# Swapping residues in a nanobody against an SCP2 domain-containing protein

The target is an SCP2 domain-containing protein from a Gammaproteobacteria bacterium: MSASERKVAFASPEWVEIATEALEKLVAEHGEEGTAYSVCEAFVDGPAEFADEDGFAAWHFYVDGKNVRVSTGRESNVDIWLQGTYELALSGARVVYTPELLAEWEKNPPKRPDDANMKVEGDVKTLPTYLSELHNILAVQTA

The starting nanobody, numbered sequentially along its chain, is: EVQLVESGGGVVQPGGSLRLSCVASRITFDDDPIAWYRQTPGNQRDWLATIPGVFGIIYADSVKGRFTVSRDNAKNTVYLQMNSLRPEDTALYYCRDWYSNYWGQGTLVTVSS

Predicted starting complex, target first:
């Protein structure tokens, strides 16, 4: 096994544990009292091992100040709902974005994925900018 | 191919703020990765920030903490909020959809005292 990084299945319960730890660190460092938000990410056609009865692999979280609560599964009572097809979302979720990769993509743009299940509900502008660091942290451990 | 139009540039004093806009002509824009760049005469475009999805905004070290990207899908608009501007931020600013080879004319930002 590689000593540098272990990879876990995207949106699996183990992945959600890793995501919880990353989110807790970001919120502990950057969270602000009086700020609260909630997000659900739901992926259609998830692996049967951890998808729910409707085929969704999902997780959701609530942040209130420096307090974080994370759960697996779908939750509609959130500020932001993010939805996509599991396999298409996975292809992006495992990409570590670096200046070098982005420079290469400028020369050779990737093809646009066609995801009929893509849906965004809520105003993502309300999410704090520190969440921008979450993607790369998780991508290095995502399979 | 998505075509994005930049606006909001102008002249500002050091320490000031500006918000740039990047507007798509059509509502097919949702969740495309959008990147911001800037260019000074005689130089290649410098990458500044990318919003590759709903999460995950990645900033160049030179602008991290001062620039913020956001997206308003209802308006087909991505914004670049620039704070604590410095003379070295003077440049022509561009946005681009990752899946497009289109470059607009850009919007000029001049930071001078």
């Amino acid at each position: 096994m590689s000593a540098s990084e272990r990879k876990v299945a995207f949106a699996s319960p183990e992945w959600v544990e890793i995501a919880t730890e990353a989110l807790e660190k970001l919120v502990a460092e950057h969270g602000e009292e009086g700020t609260a938000y909630s997000v659900c990410e739901a992926f259609v056609d998830g692996p049967a091992e951890f998808a729910d009865e409707d085929g969704f692999a999902a997780w959701h979280f609530y942040v209130d100040g420096k307090n974080v609560r994370v759960s697996t599964g779908r939750e509609s009572n959130v500020d932001i709902w993010l939805q996509g097809t599991y396999e298409l979302a996975l292809s992006g979720a495992r990409v570590v974005y670096t200046p070098e990769l982005l420079a290469e993509w400028e020369k050779n743009p990737p093809k646009r994925p066609d995801d009929a299940n893509m849906k965004v509900e809520g105003d993502v502008k309300t999410l704090p900018t520190y969440l921008s660091e979450l993607h790369n942290i998780l991508a290095v451990q995502t399979a | 191919e998505v075509q994005l139009v930049e606006s909001g540039g102008g002249v500002v004093q050091p320490g000031g703020s500006l918000r740039l806009s990047c507007v798509a002509s059509r509502i097919t824009f949702d969740d495309d990765p959008i990147a911001w760049y800037r260019q000074t005469p005689g130089n290649q475009r410098d990458w500044l920030a990318t919003i590759p999805g709903v999460f995950g905004i990645i900033y160049a070290d030179s602008v991290k903490g001062r620039f913020t990207v956001s997206r308003d899908n209802a308006k087909n608009t991505v914004y670049l909020q620039m704070n604590s501007l410095r003379p070295e931020d003077t440049a022509l600013y561009y946005c681009r959809d990752w899946y497009s080879n289109y470059w607009g004319q850009g919007t000029l930002v001049t930071v001078s005292s």

Every structure and binding outcome here is a computational prediction, not a measurement.

## R to M at position 96

Suppose we swap R for M at position 96, in CDR3. What happens to binding? It is predicted to decrease, so the starting design remains our baseline. The binder's R96 lies against target E106 and hydrogen-bonds to its backbone. Methionine's side chain cannot donate such a bond, which may be why this mutant has no reliably modelled position on the target.

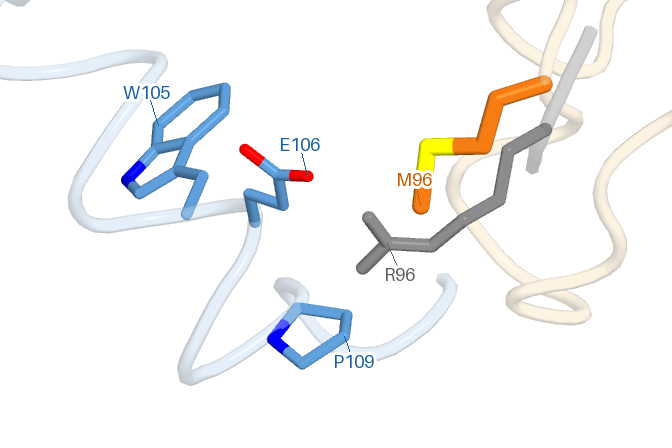
R to M at position 96 near target W105, E106 and P109, with the old side chain gray, the new one orange and target residues blue. Each close-up shows one of several predicted models, with close polar atoms joined by dashes; the text goes by what most predictions agree on, which may be fewer bonds.

## G to F at position 56

How would you characterise G to F at position 56, in CDR2? Unfavourable: predicted binding suffers. The glycine only grazes target L131, S132 and H135, and with phenylalanine the complex becomes uncertain. The ring may not fit, or the loop may need glycine's backbone freedom.

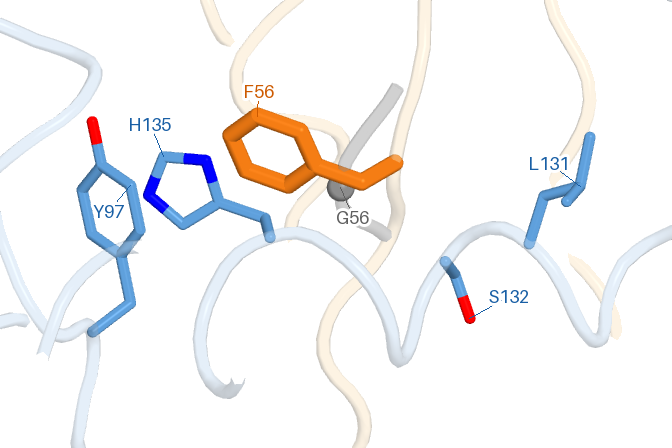
G to F at position 56, with target Y97, L131, S132 and H135.

## D to E at position 97

Should D to E at position 97, in CDR3, be avoided? Yes, predicted binding drops. The binder's D97 forms a salt bridge with target R112. Glutamate keeps the charge but reaches one carbon farther, and no dependable binding arrangement emerges. Length apparently matters as well as charge.

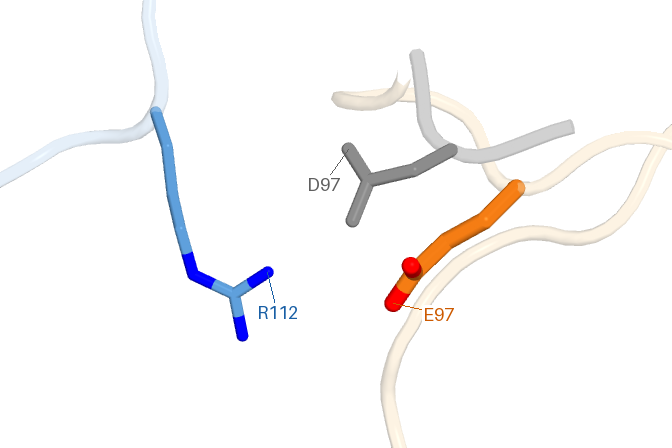
D to E at position 97, with target R112.

## D to H at position 32

Does D to H at position 32, in CDR1, improve complementarity? No, predicted binding worsens, and the mutant cannot be placed with confidence. The binder's D32 also pairs with target R112. Histidine is bulkier and lacks the negative charge, so it probably makes a poor partner for arginine.

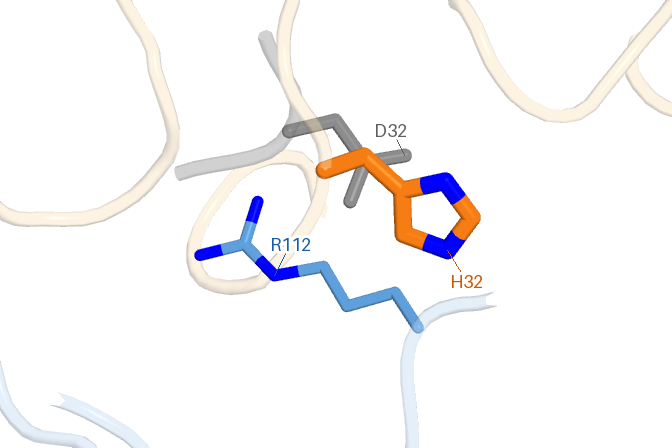
D to H at position 32, with target R112.

## F to Y at position 55

What happens if we introduce F to Y at position 55, in CDR2? Predicted binding increases, and this mutant becomes the baseline. Phenylalanine sits among target V39, E41, F61, L82 and L127, a greasy pocket containing an acid. Tyrosine keeps L82 and L127, reaches V124 and hydrogen-bonds to E41. Its hydroxyl plausibly satisfies the acid while the ring serves the hydrophobic walls.

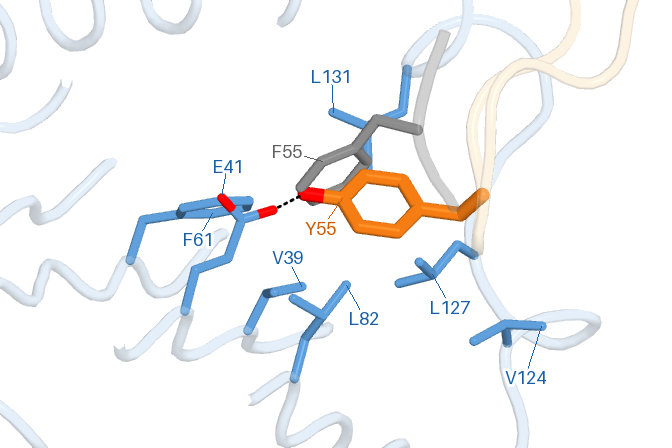
F to Y at position 55, with target V39, E41, F61, L82, V124, L127 and L131.

## P to I at position 52 and W to M at position 98

What is the effect of P to I at position 52, in CDR2, together with W to M at position 98, in CDR3? Strongly favourable: predicted binding improves greatly, and both swaps join the baseline.

Isoleucine keeps the proline's contact with target Y97 and trades H135 for L102. Methionine retains only target W105 and P110 from the tryptophan's broad footprint. The nanobody also shifts, bringing its D30, P33 and Y37 against target V120, W105 and E106, respectively. A better overall fit may outweigh the lost contacts, but we cannot credit either swap alone.

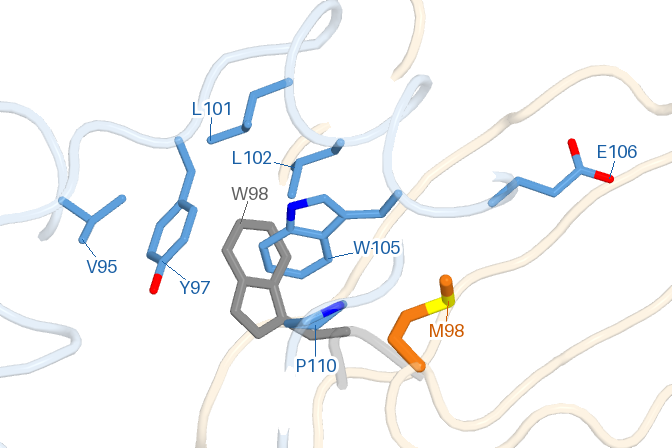
W to M at position 98, with target V95, Y97, L101, L102, W105, E106 and P110.

## T to A at position 50

Is T to A at position 50, in CDR2, a swap to avoid? Yes, binding is expected to drop. Both residues merely brush target L102, so the local contacts explain little. Elsewhere, the binder's P33 leaves target W105 and its R45 loses a salt bridge with target E106, hinting at an indirect effect.

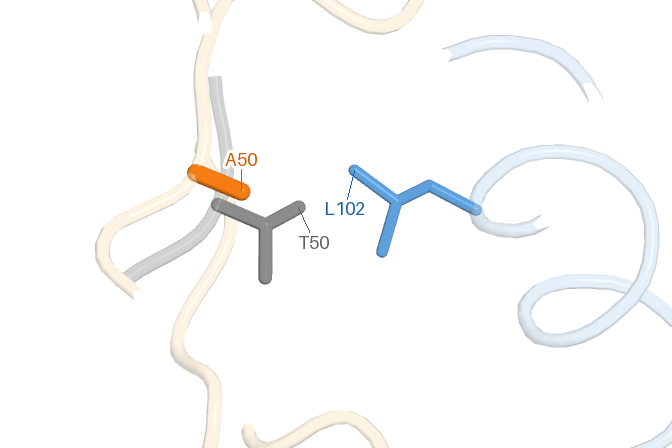
T to A at position 50, with target L102.

## I to R at position 57

Does I to R at position 57, in CDR2, give a better match to the target? No, predicted binding is about the same, and the baseline keeps isoleucine. That residue rests on target S132, whereas arginine only skims V124 and S132. This side-chain contact seems to contribute little.

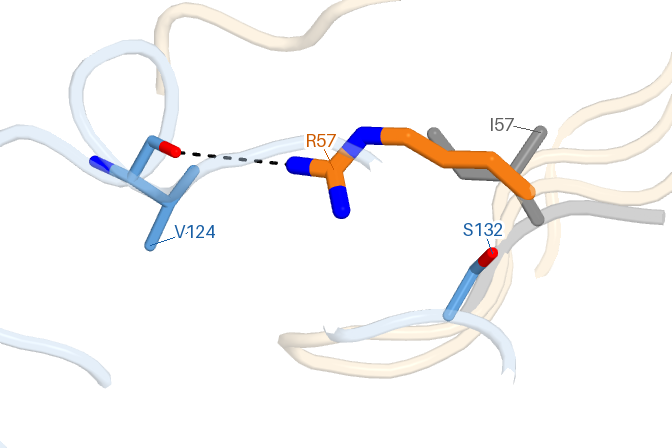
I to R at position 57, with target V124 and S132.

## D to N at position 32 and M to Y at position 98

Suppose we combine D to N at position 32 with M to Y at position 98. What happens? Predicted binding decreases sharply. Neutral asparagine turns the salt bridge with target R112 into a hydrogen bond, while tyrosine touches target W105 and P110, as methionine does. Losing the charge fits the histidine result, but the stiffer, bulkier ring could also be responsible.

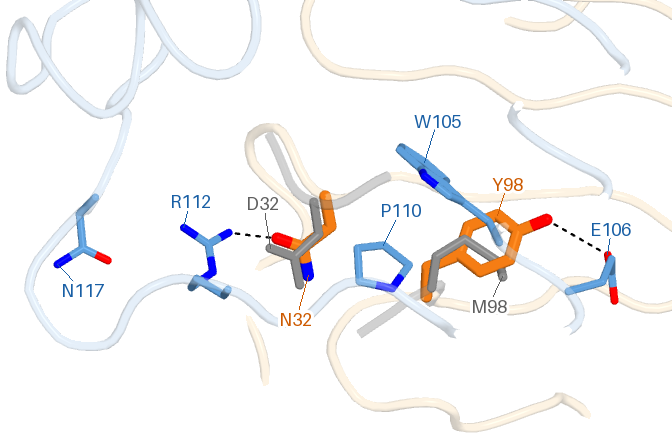
D to N at position 32 and M to Y at position 98, with target W105, E106, P110, R112 and N117.

## Y to F at position 55 and I to K at position 57

How would you judge Y to F at position 55 paired with I to K at position 57? Unfavourable: modelled binding suffers. Phenylalanine still occupies the pocket but cannot hydrogen-bond to target E41. Lysine rests on target S132, as isoleucine does. The earlier swaps at these positions make the missing hydroxyl the likelier cause, though this pair cannot prove it.

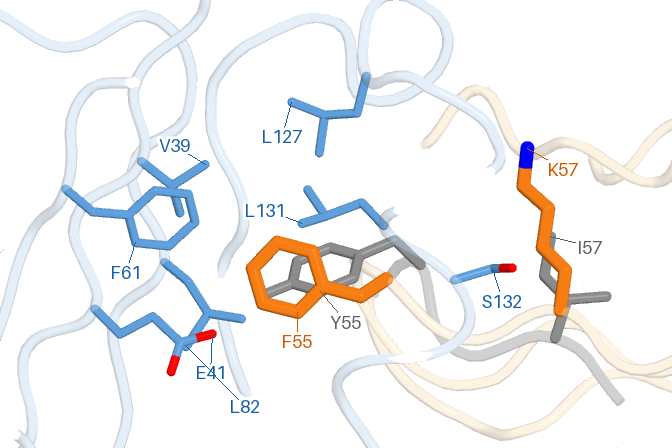
Y to F at position 55 and I to K at position 57, with target V39, E41, F61, L82, L127, L131 and S132.

## Y to H at position 99

Should we steer clear of Y to H at position 99, in CDR3? Yes, predicted binding falls. Tyrosine lies along the target loop from P110 to P113. Histidine gains a hydrogen bond to the backbone of P110 but loses K111 and P113. The larger ring's coverage is probably worth more than that bond.

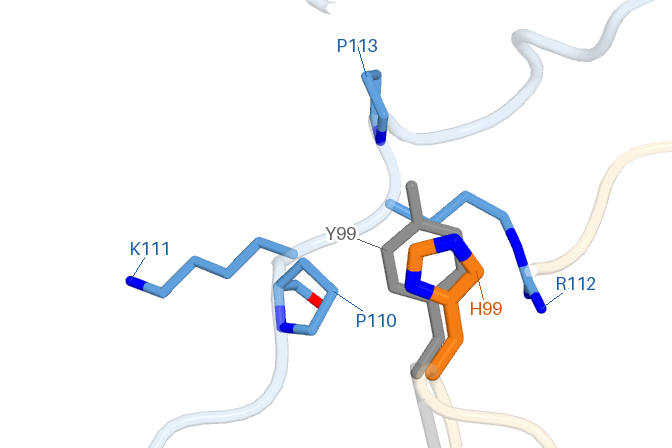
Y to H at position 99, with target P110, K111, R112 and P113.

## I to V at position 57

Does I to V at position 57 improve the fit? No, predicted binding is essentially unchanged, so isoleucine stays. The shorter valine still reaches target S132. Together with the arginine mutant, this suggests a tolerant position.

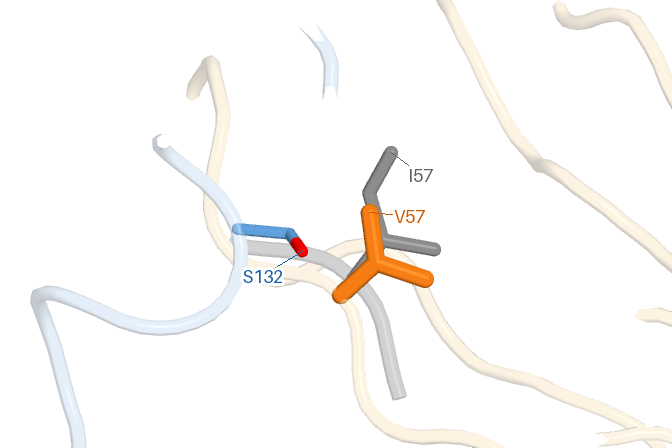
I to V at position 57, with target S132.

## P to L at position 33

What happens to binding with P to L at position 33, in CDR1? It is predicted to decrease steeply. Leucine keeps the proline's contact with target W105 and adds P110, yet the binder's nearby F29 loses target R112 and N117. Proline's rigid ring may hold CDR1 in a shape that suits this surface.

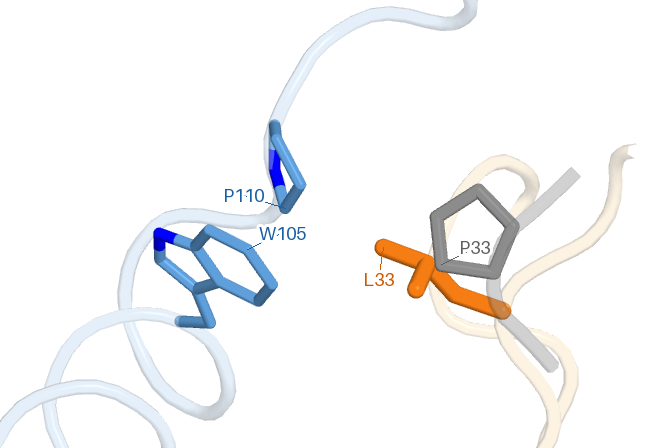
P to L at position 33, with target W105 and P110.

## R to K at position 96

How would you describe the effect of R to K at position 96? Unfavourable: predicted binding weakens. Lysine stays positive but loses the hydrogen bond to the backbone of target E106, making only glancing contact with E106 and P109. Since methionine also fares worse, arginine's reach and guanidinium group seem to be what count.

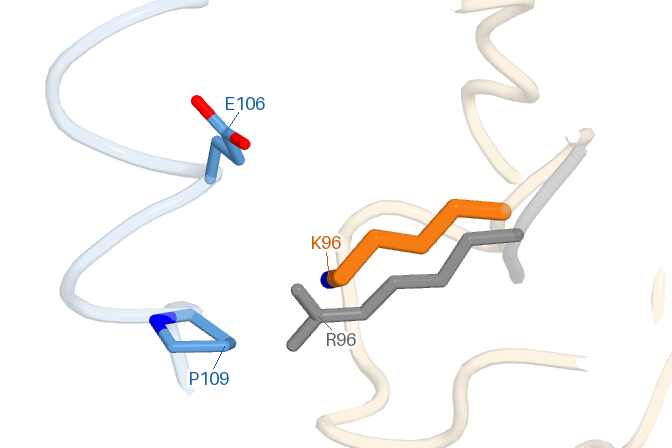
R to K at position 96, with target E106 and P109.

## D to I at position 30

Should D to I at position 30, in CDR1, be avoided? No, it boosts predicted binding and enters the baseline. Aspartate touches target V120 and hydrogen-bonds to its backbone. Isoleucine gives up that bond but lies against both M118 and V120, whose nonpolar side chains probably prefer a hydrophobic neighbour. The nanobody shifts as well, bringing its P33 onto target Y97 and its T50 onto target L102, so the gain may not be purely local.

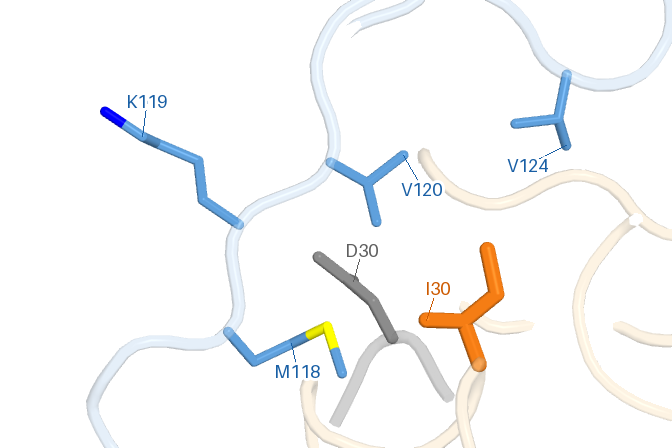
D to I at position 30, with target M118, K119, V120 and V124.

## What this target wants from a binder

The best design carries I30, I52, Y55 and M98, has a confidently modelled interface, and is predicted to bind far better than the start.

Its sequence is: EVQLVESGGGVVQPGGSLRLSCVASRITFIDDPIAWYRQTPGNQRDWLATIIGVYGIIYADSVKGRFTVSRDNAKNTVYLQMNSLRPEDTALYYCRDMYSNYWGQGTLVTVSS

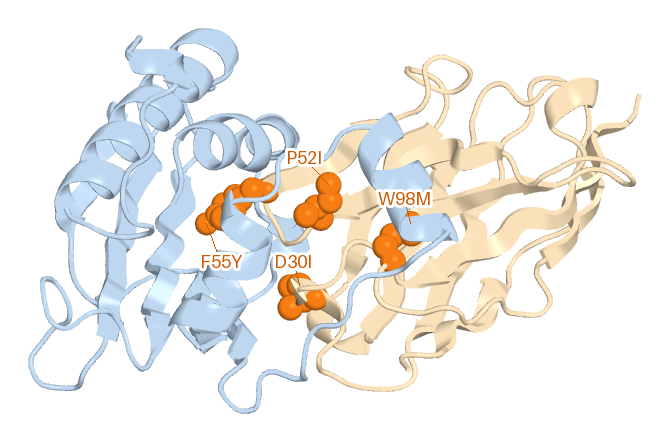
The whole final complex, with the target pale blue, the binder pale orange and side chains that differ from the start as orange spheres.

The predictions favour hydrophobic side chains on the target's nonpolar patches: the binder's I30 against M118 and V120, and, as a pair, its I52 against Y97 and M98 against L102 and W105. They also favour tyrosine at binder positions 55 and 99, the first hydrogen-bonding to target E41 and the second covering the loop around P110.

Among polar contacts, they favour the binder's D32 facing target R112 and its R96 bonding to the backbone of target E106. The binder's P33, T50, G56 and D97 are best retained, perhaps for their shape, while position 57 accepts valine or arginine with little predicted change.

They argue against removing the charge at position 32, adding bulk at 33 or 56, and assuming that a like-charged swap at 96 or 97 is harmless.